This site asks a binder to handle charge and grease together. On a largely helical surface of a DUF1090 family protein from Phyllobacteriaceae, glutamates and lysines alternate with small nonpolar side chains. The charged groups need water or a partner, while the hydrocarbon between them needs close cover. The binder is a nanobody, numbered sequentially rather than by an antibody scheme.

Target: MRQQLARHCAVRGKSALAVILLFAAPGLGFAQDEDRSTLPKDVRAFMERRDECDHFRNEEAYDEARGVEIEKGVAKFCTGTDAELESLRQRHRRDPAVTKALSSYEADIE

Starting design: DVQLVESGGGLVQPGGSLRLSCAASESISGILSIAWYRQGPGEQRELVAVIVSDGDTYYADSVKGRFTISRDNAKNMVYLLMSNLRPEDTAVYYCNRLRSGPWGQGTQVTVSS

Here is the predicted structure of the unmutated complex.
């Protein structure tokens, strides 16, 4: 996880922005701090679950017990994610904010 | 290498039931997660159900409440009981370790409209 520092420039969900006014424009692309509250409920729920899926499926286990927890996390959070992503992209295909929000998720990961 | 072989597919009417079987060539007691996938004509393969060695199960939304996955470690079997079948459940069904390849031949399920 990156710490926020000097390049920044977007806005919004977190209200600690005083220093940022010294820089031009919002540094959009700050990881998972983006404000999702204006996205539809179905999209927000998907993103929350898929972020957990991506966390577990991309983690390497540091020991055997963690490997078990990773596989359980993948089973719990990733099951069905490919079909849901496709469904949401189709359902909201005319919403530019949703299209952009979903653009970073990899298809066909199951 | 554990080989997993699917069977039990067939032709059923909408609303019918079918139980698929997944037979392992070796013990499955050490395999943490086994899953059923399906692939309809011209579609991408989709994960439909997962069973973990501790008994936890997870389902895709499209099959929740209609499909039940189970495992019998003593018989080296995993099952998928499919109820209230719909034409959109028509696919080749595969069992495999979660997020693993390669794939077997699968077993065809056809739900006639």
């Amino acid at each position: 996880m990156r710490q926020q520092l000097a390049r920044h420039c977007a806005v919004r969900g977190k209200s600690a922005l005083a220093v940022i006014l010294l820089f031009a424009a919002p540094g959009l692309g700050f990881a998972q701090d983006e404000d999702r509250s204006t996205l539809p409920k179905d999209v927000r729920a998907f993103m929350e679950r898929r972020d957990e899926c991506d966390h577990f499926r991309n983690e390497e286990a540091y020991d055997e017990a963690r490997g078990v927890e990773i596989e359980k996390g993948v089973a719990k959070f990733c099951t069905g994610t490919d079909a849901e992503l496709e469904s949401l992209r189709q359902r909201h295909r005319r919403d530019p904010a949703v299209t952009k929000a979903l653009s970073s998720y990899e298809a066909d990961i199951e | 290498d554990v080989q997993l072989v699917e069977s039990g597919g067939g032709l059923v009417q909408p609303g019918g039931s079918l139980r698929l079987s997944c037979a392992a060539s070796e013990s499955i007691s050490g395999i943490l997660s086994i899953a059923w996938y399906r692939q309809g004509p011209g579609e991408q393969r989709e994960l439909v159900a997962v069973i973990v060695s501790d008994g936890d199960t997870y389902y895709a939304d499209s099959v929740k409440g209609r499909f039940t996955i189970s495992r019998d470690n003593a018989k080296n079997m995993v099952y998928l009981l499919m109820s209230n079948l719909r034409p959109e459940d028509t696919a080749v069904y595969y069992c495999n370790r979660l997020r693993s390849g390669p794939w077997g031949q699968g077993t065809q399920v056809t739900v006639s409209s």

Every structure and binding outcome here comes from computation, not experiment.

In the starting model, the binder's CDR1 meets target Val68 and Glu71, CDR2 runs from Lys72 to Thr79, and CDR3 reaches Val74 and Ala75. Framework Leu47 rests on target Thr79 and Glu110. All mutations are in the binder, and each variant is built on the current lead, initially the starting design.

## Variant 1

Here p.Leu32Tyr/p.Val52Phe sharply lowers predicted binding. In the lead, Leu32 of CDR1 lies against target Val68 and Glu71, and Val52 of CDR2 against Lys72. The variant cannot be placed reliably on the target. Two aromatic rings may be too bulky here, though the blame cannot be divided.

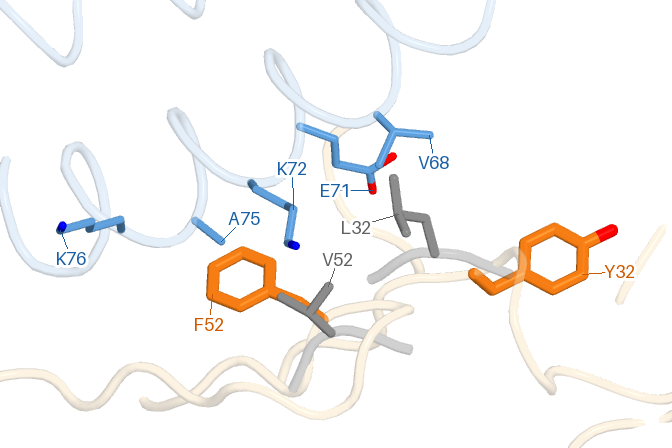
Binder p.Leu32Tyr/p.Val52Phe, overlaid on the earlier pose near target Val68, Glu71 and Lys72, with old side chains gray, new ones orange and target residues blue. Throughout, dashed lines are the polar contacts of just the one model drawn; the discussion ignores those that don't recur across predictions.

## Variant 2

In silico, the affinity of p.Asp54Trp falls far below the current lead's. Asp54, in CDR2, forms a salt bridge with target Lys72, which an uncharged indole cannot reproduce. No dependable binding mode emerges, and either lost charge or added bulk could be responsible.

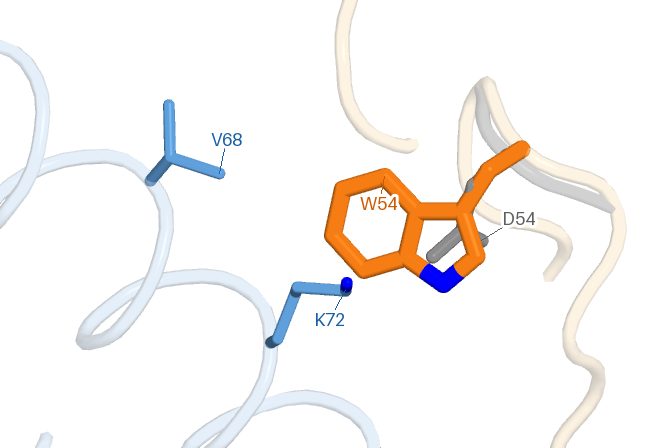
The p.Asp54Trp mutation overlaid on the earlier pose, with target Val68 and Lys72.

## Variant 3

Bearing p.Leu32Phe, the binder is predicted to bind less strongly. Leucine's contacts with target Val68 and Glu71 give way to an uncertain placement. Both side chains are hydrophobic, so the ring's size or flat shape is the likelier problem.

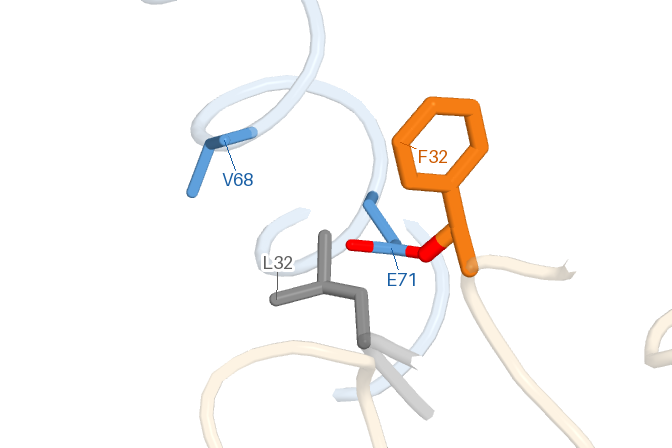
The p.Leu32Phe mutation beside target Val68 and Glu71.

## Variant 4

Relative to the current lead, p.Asp54Asn makes a much poorer predicted binder. Its position on the target is unresolved. Asparagine keeps roughly the shape of aspartate without the charge, which suggests that the ionic attraction to target Lys72 is what counts.

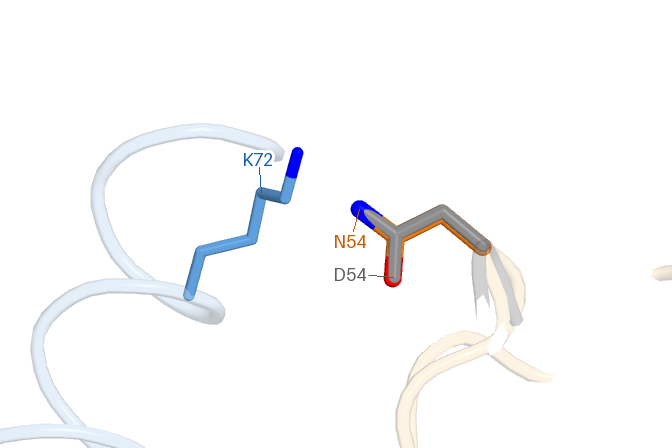
The p.Asp54Asn mutation overlaid on the earlier pose, with target Lys72.

## Variant 5

Due to p.Ser33Ile, the modelled interaction is severely undermined. Ser33, in CDR1, sits against target Glu71 and hydrogen-bonds to it, partly through backbone. The variant has no well-defined pose. Isoleucine removes the hydroxyl and adds branched bulk, and this comparison cannot separate the two effects.

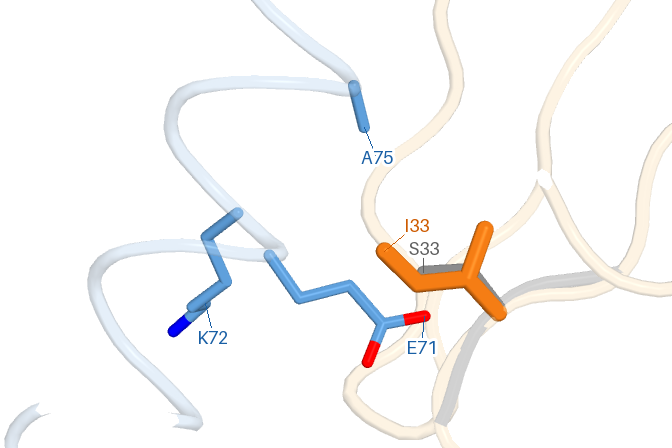
The p.Ser33Ile mutation overlaid on the earlier pose, with target Glu71, Lys72 and Ala75.

## Variant 6

Here p.Tyr58Lys greatly reduces computed binding. Tyr58, in CDR2, spreads across target Ala75, Lys76 and Thr79, whereas the lysine variant finds no reliable seat. A flexible chain probably covers this patch poorly, and it may also be repelled by Lys76.

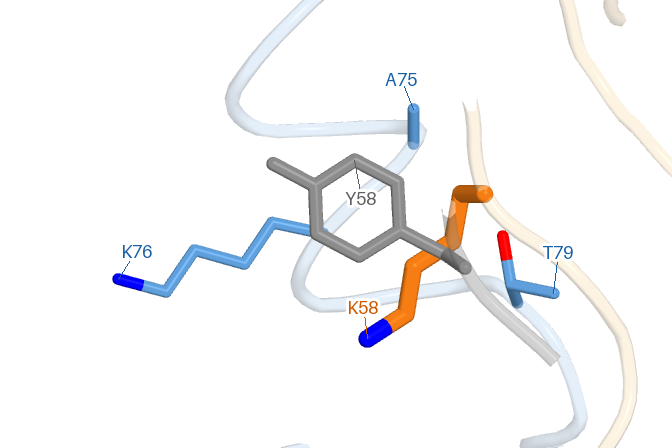
The p.Tyr58Lys mutation with target Ala75, Lys76 and Thr79.

## Variant 7

In silico, the affinity of p.Leu98Thr declines steeply from the lead's. Leu98, in CDR3, makes a nonpolar contact with target Ala75. Threonine is shorter and more polar and may leave that methyl group uncovered, although the modelled complex is too uncertain to show this.

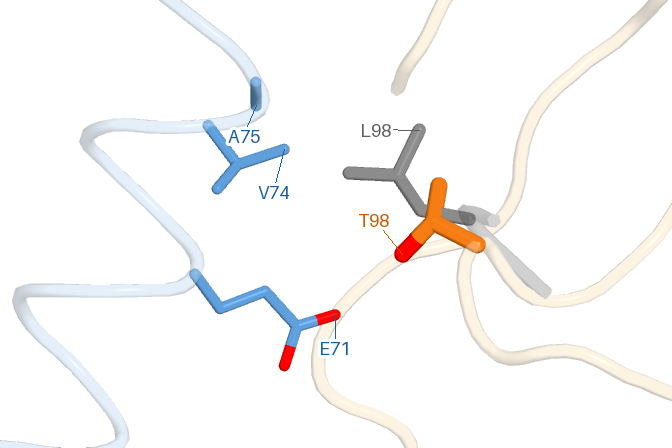
The p.Leu98Thr mutation overlaid on the earlier pose, with target Glu71, Val74 and Ala75.

## Variant 8

Bearing p.Val50Thr/p.Ser100Gly, the binder is expected to bind more strongly, and it becomes the current lead. Val50, in CDR2, simply rests against target Thr79. Threonine, nearly the same shape, hydrogen-bonds to Thr79 and contacts Ala75. Position 100, in CDR3, has no persistent target contact before or after, but neighbouring Arg99 gains a hydrogen bond to the backbone of target Arg57.

The new hydroxyl offers a direct explanation, while glycine may let CDR3 settle differently. Neither mutation is tested alone, so neither can take the credit.

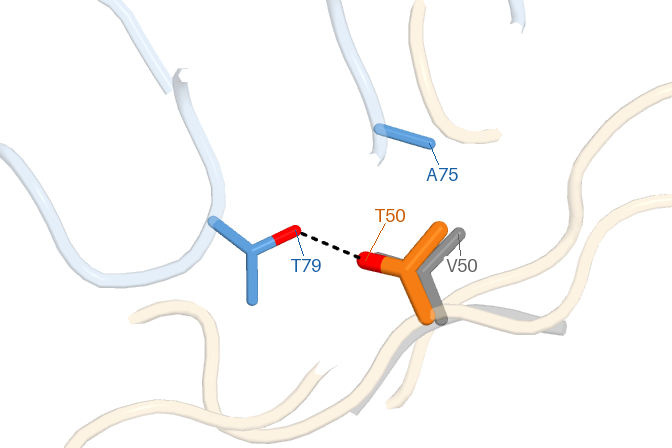
The p.Val50Thr mutation with target Ala75 and Thr79.

## Variant 9

Relative to the new lead, p.Tyr58His/p.Leu98Ile gives a far weaker predicted binder. Tyr58 covers target Ala75, Lys76 and Thr79, and Leu98 now touches Val74 as well as Ala75. The variant cannot be positioned with confidence. Histidine's smaller ring and isoleucine's earlier branch could each spoil the fit.

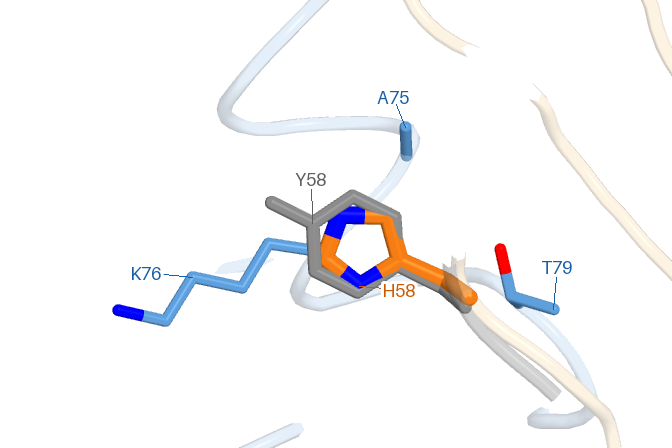
The p.Tyr58His mutation with target Ala75, Lys76 and Thr79.

## Variant 10

Due to p.Arg99Tyr, the predicted interaction is weakened. Arg99, in CDR3, lies along target Glu71 and Val74 and hydrogen-bonds to the Arg57 backbone. Tyrosine keeps only the Val74 contact. The ring apparently substitutes for arginine's hydrocarbon stem but not for its charged, hydrogen-bonding tip.

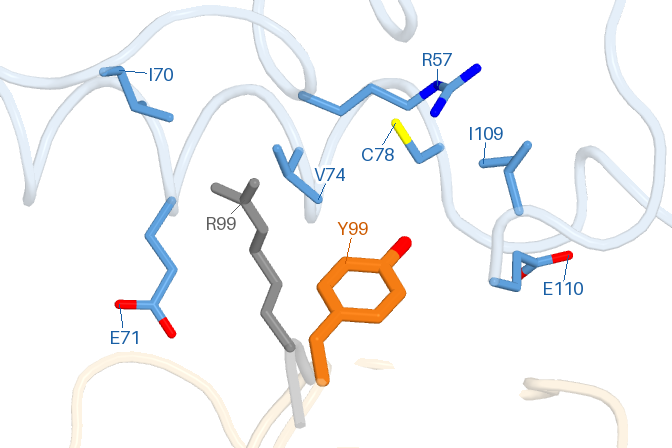
The p.Arg99Tyr mutation with target Arg57, Glu71 and Val74 among the surrounding residues.

## Variant 11

Here p.Leu32His/p.Leu98Asn lowers modelled binding by a wide margin. The binder's Leu32 covers target Val68 and Glu71, and its Leu98 covers Val74 and Ala75. With both made polar, no trustworthy pose remains. Lost hydrophobic contact is a plausible cause, at either position or both.

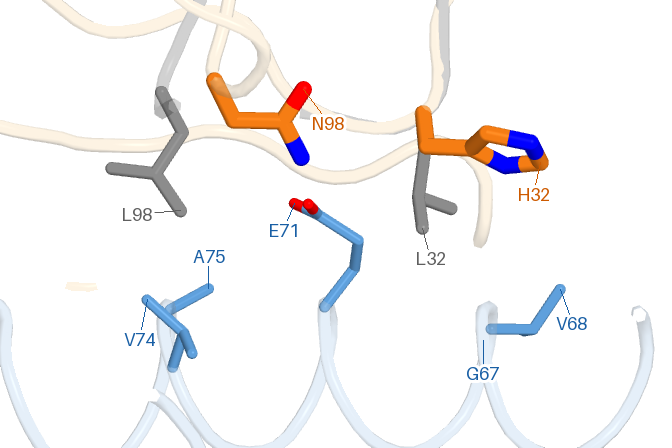
The p.Leu32His/p.Leu98Asn mutations overlaid on the earlier pose, with target Val68, Glu71, Val74 and Ala75.

## Variant 12

In silico, the affinity of p.Val52Ile/p.Asp54Trp drops well below the lead's. Ile52 presses on target Lys72 and Ala75, which valine only grazes, and Trp54 lies against Val68 and Lys72. Binder Ser33 also gains a backbone hydrogen bond with Glu71, and binder Gln44 reaches Asp108. However, the Lys72 salt bridge is gone. Added contact seems not to repay that loss, in keeping with p.Asp54Trp alone, and the effect of Ile52 itself remains unknown.

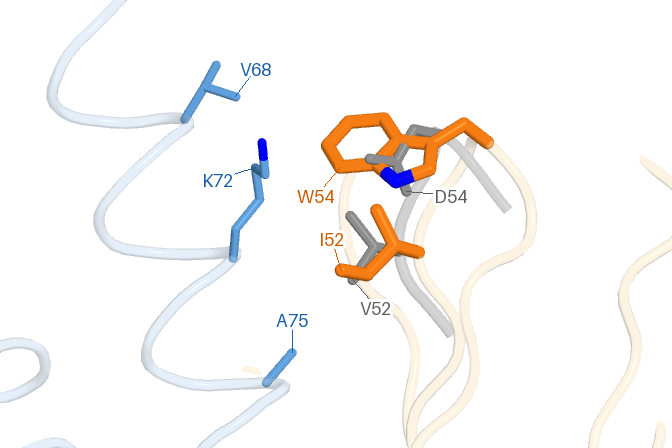
The p.Val52Ile/p.Asp54Trp mutations with target Val68, Lys72 and Ala75.

## Variant 13

Bearing p.Ser33Leu/p.Arg99Gly, the binder is predicted to bind far less strongly. In this lead, Ser33 only brushes target Glu71 and Ala75, while Arg99 engages Arg57, Glu71 and Val74. The variant's placement is unreliable. Leucine may crowd the helix and glycine removes the arginine side chain entirely, so either could account for the result.

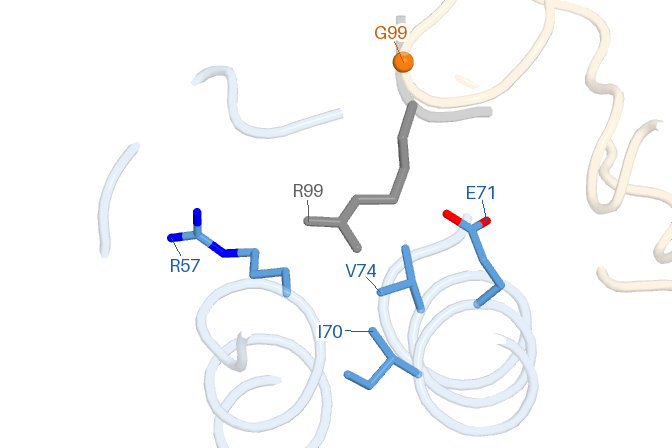
The p.Arg99Gly mutation overlaid on the earlier pose, with target Arg57, Glu71 and Val74.

## Variant 14

Relative to the current lead, p.Tyr58Gly leaves a much poorer binder in the model. Nothing replaces the ring over target Ala75, Lys76 and Thr79, and the pose becomes uncertain. Since glycine adds no charge, this points to loss of the ring itself as costly.

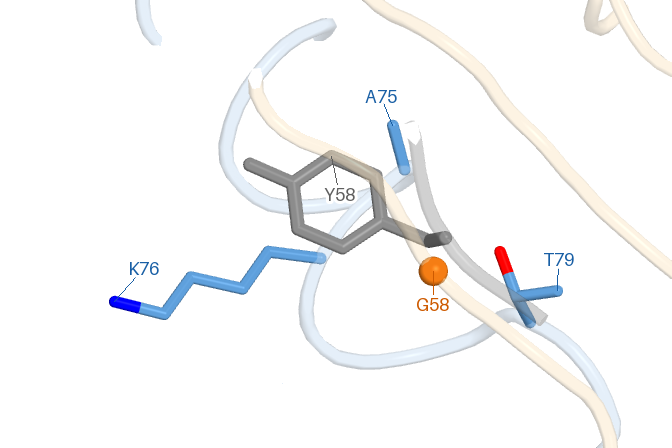
The p.Tyr58Gly mutation with target Ala75, Lys76 and Thr79.

## Variant 15

Due to p.Leu98Phe, the computed interaction is heavily undermined. Leucine fits against target Val74 and Ala75, but phenylalanine yields no convincing arrangement. As smaller, polar threonine also fares badly, the position appears to need a particular size and shape, beyond hydrophobicity alone.

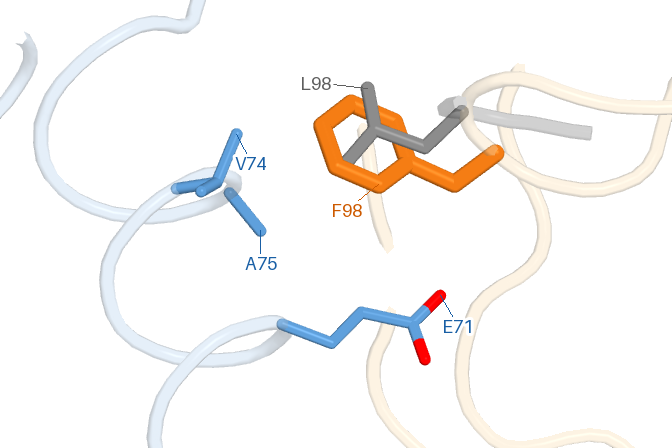
The p.Leu98Phe mutation with target Glu71, Val74 and Ala75.

## Variant 16

Here p.Ser33Ala raises predicted binding, and the mutation joins the current lead. Serine grazes target Glu71 and Ala75, and alanine grazes only Glu71, so the contacts do not explain the gain. Ser33's original hydrogen bonds are already absent from the preceding lead, and shedding an underused hydroxyl may help. Together with the isoleucine result, this suggests that the position favors a small side chain.

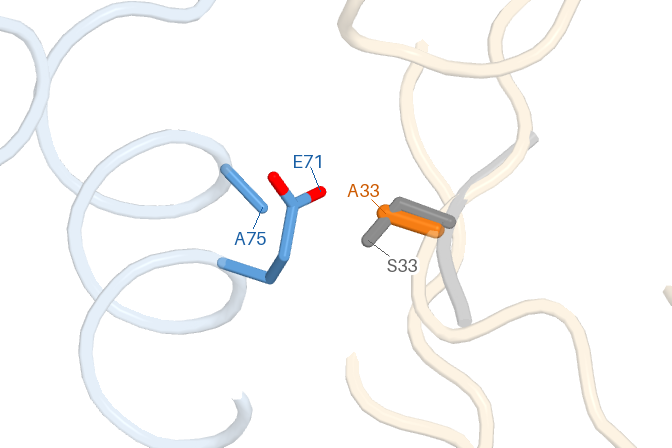
The p.Ser33Ala mutation with target Glu71 and Ala75.

## Variant 17

In silico, p.Asp54Asn on this updated lead shows a large decline in affinity. The salt bridge to target Lys72 shrinks to a glancing contact, and a contact gained between binder Arg99 and target Glu71 does not compensate. The same outcome in two backgrounds strengthens the case for a negative charge here.

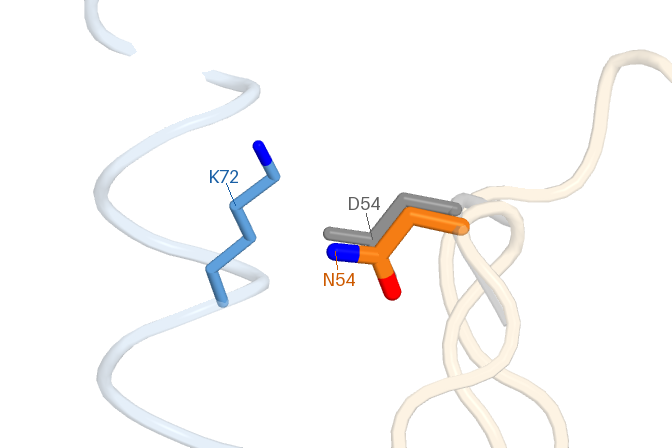
The p.Asp54Asn mutation with target Lys72.

## Variant 18

Bearing p.Leu32Ile, the binder is expected to bind more strongly, and it takes over as the current lead. Both isomers contact target Val68 and Glu71, so the partners alone give no explanation. Branching nearer the backbone may fit the helix better or steady CDR1, without the bulk of phenylalanine.

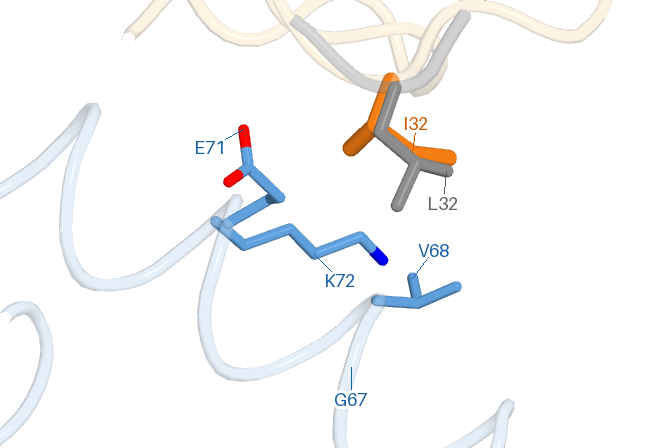
The p.Leu32Ile mutation with target Gly67, Val68, Glu71 and Lys72.

## Variant 19

Relative to the current lead, p.Tyr58Ile/p.Tyr59Ile makes a far poorer predicted binder. Ile58 keeps target Ala75 and Lys76 but loses Thr79, which CDR2 position 59 only skims before and after. Binder Thr50 also loses its hydrogen bond to Thr79. An unfavorable approach of binder Asp61 to target Glu84 disappears, evidently without rescuing the variant. The looser hold on Thr79 is a likely cause, though the two mutations are not separated.

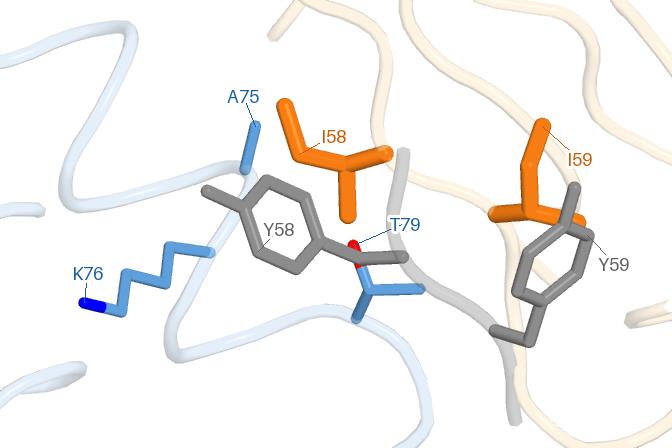
The p.Tyr58Ile/p.Tyr59Ile mutations with target Ala75, Lys76 and Thr79.

## The resulting design

The best design is variant 18, carrying p.Leu32Ile/p.Ser33Ala/p.Val50Thr/p.Ser100Gly. Its predicted binding is far better than the starting design's, and its interface is modelled with confidence.

Final design: DVQLVESGGGLVQPGGSLRLSCAASESISGIIAIAWYRQGPGEQRELVATIVSDGDTYYADSVKGRFTISRDNAKNMVYLLMSNLRPEDTAVYYCNRLRGGPWGQGTQVTVSS

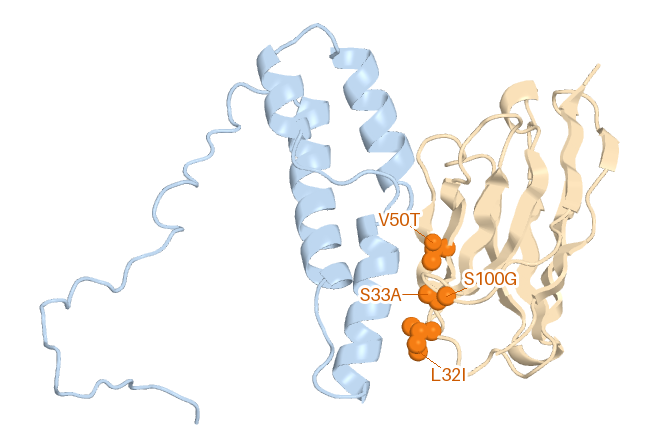
The whole final complex, with the target pale blue, the binder pale orange and side chains that differ from the start as orange spheres.

## What the target wants

The predictions favor close nonpolar cover of the target helix, with specific polar partners alongside. On the binder, that means a branched aliphatic residue at 32, best of all those tried being isoleucine, against target Val68 and Glu71. Position 33 favors small alanine, position 98 leucine over Val74 and Ala75, and position 58 a broad tyrosine ring across Ala75, Lys76 and Thr79.

For polar partners, the models favor binder Asp54 opposite target Lys72, and binder Arg99, which in the final design hydrogen-bonds to the Arg57 backbone, forms a salt bridge with Glu71 and rests on Val74. Binder Thr50, hydrogen-bonded to Thr79, is favored in combination with Gly100. The binder's Leu47 and Val52 add contact, and its Asp61 remains near like-charged Glu84, but none of these three is tested alone.

The predictions argue against aromatic rings at 32 or 98, bulk at 33, a short polar residue at 98, and giving up the ring at 58 or the charges at 54 and 99. The computed gains all come from small changes that leave those anchors in place.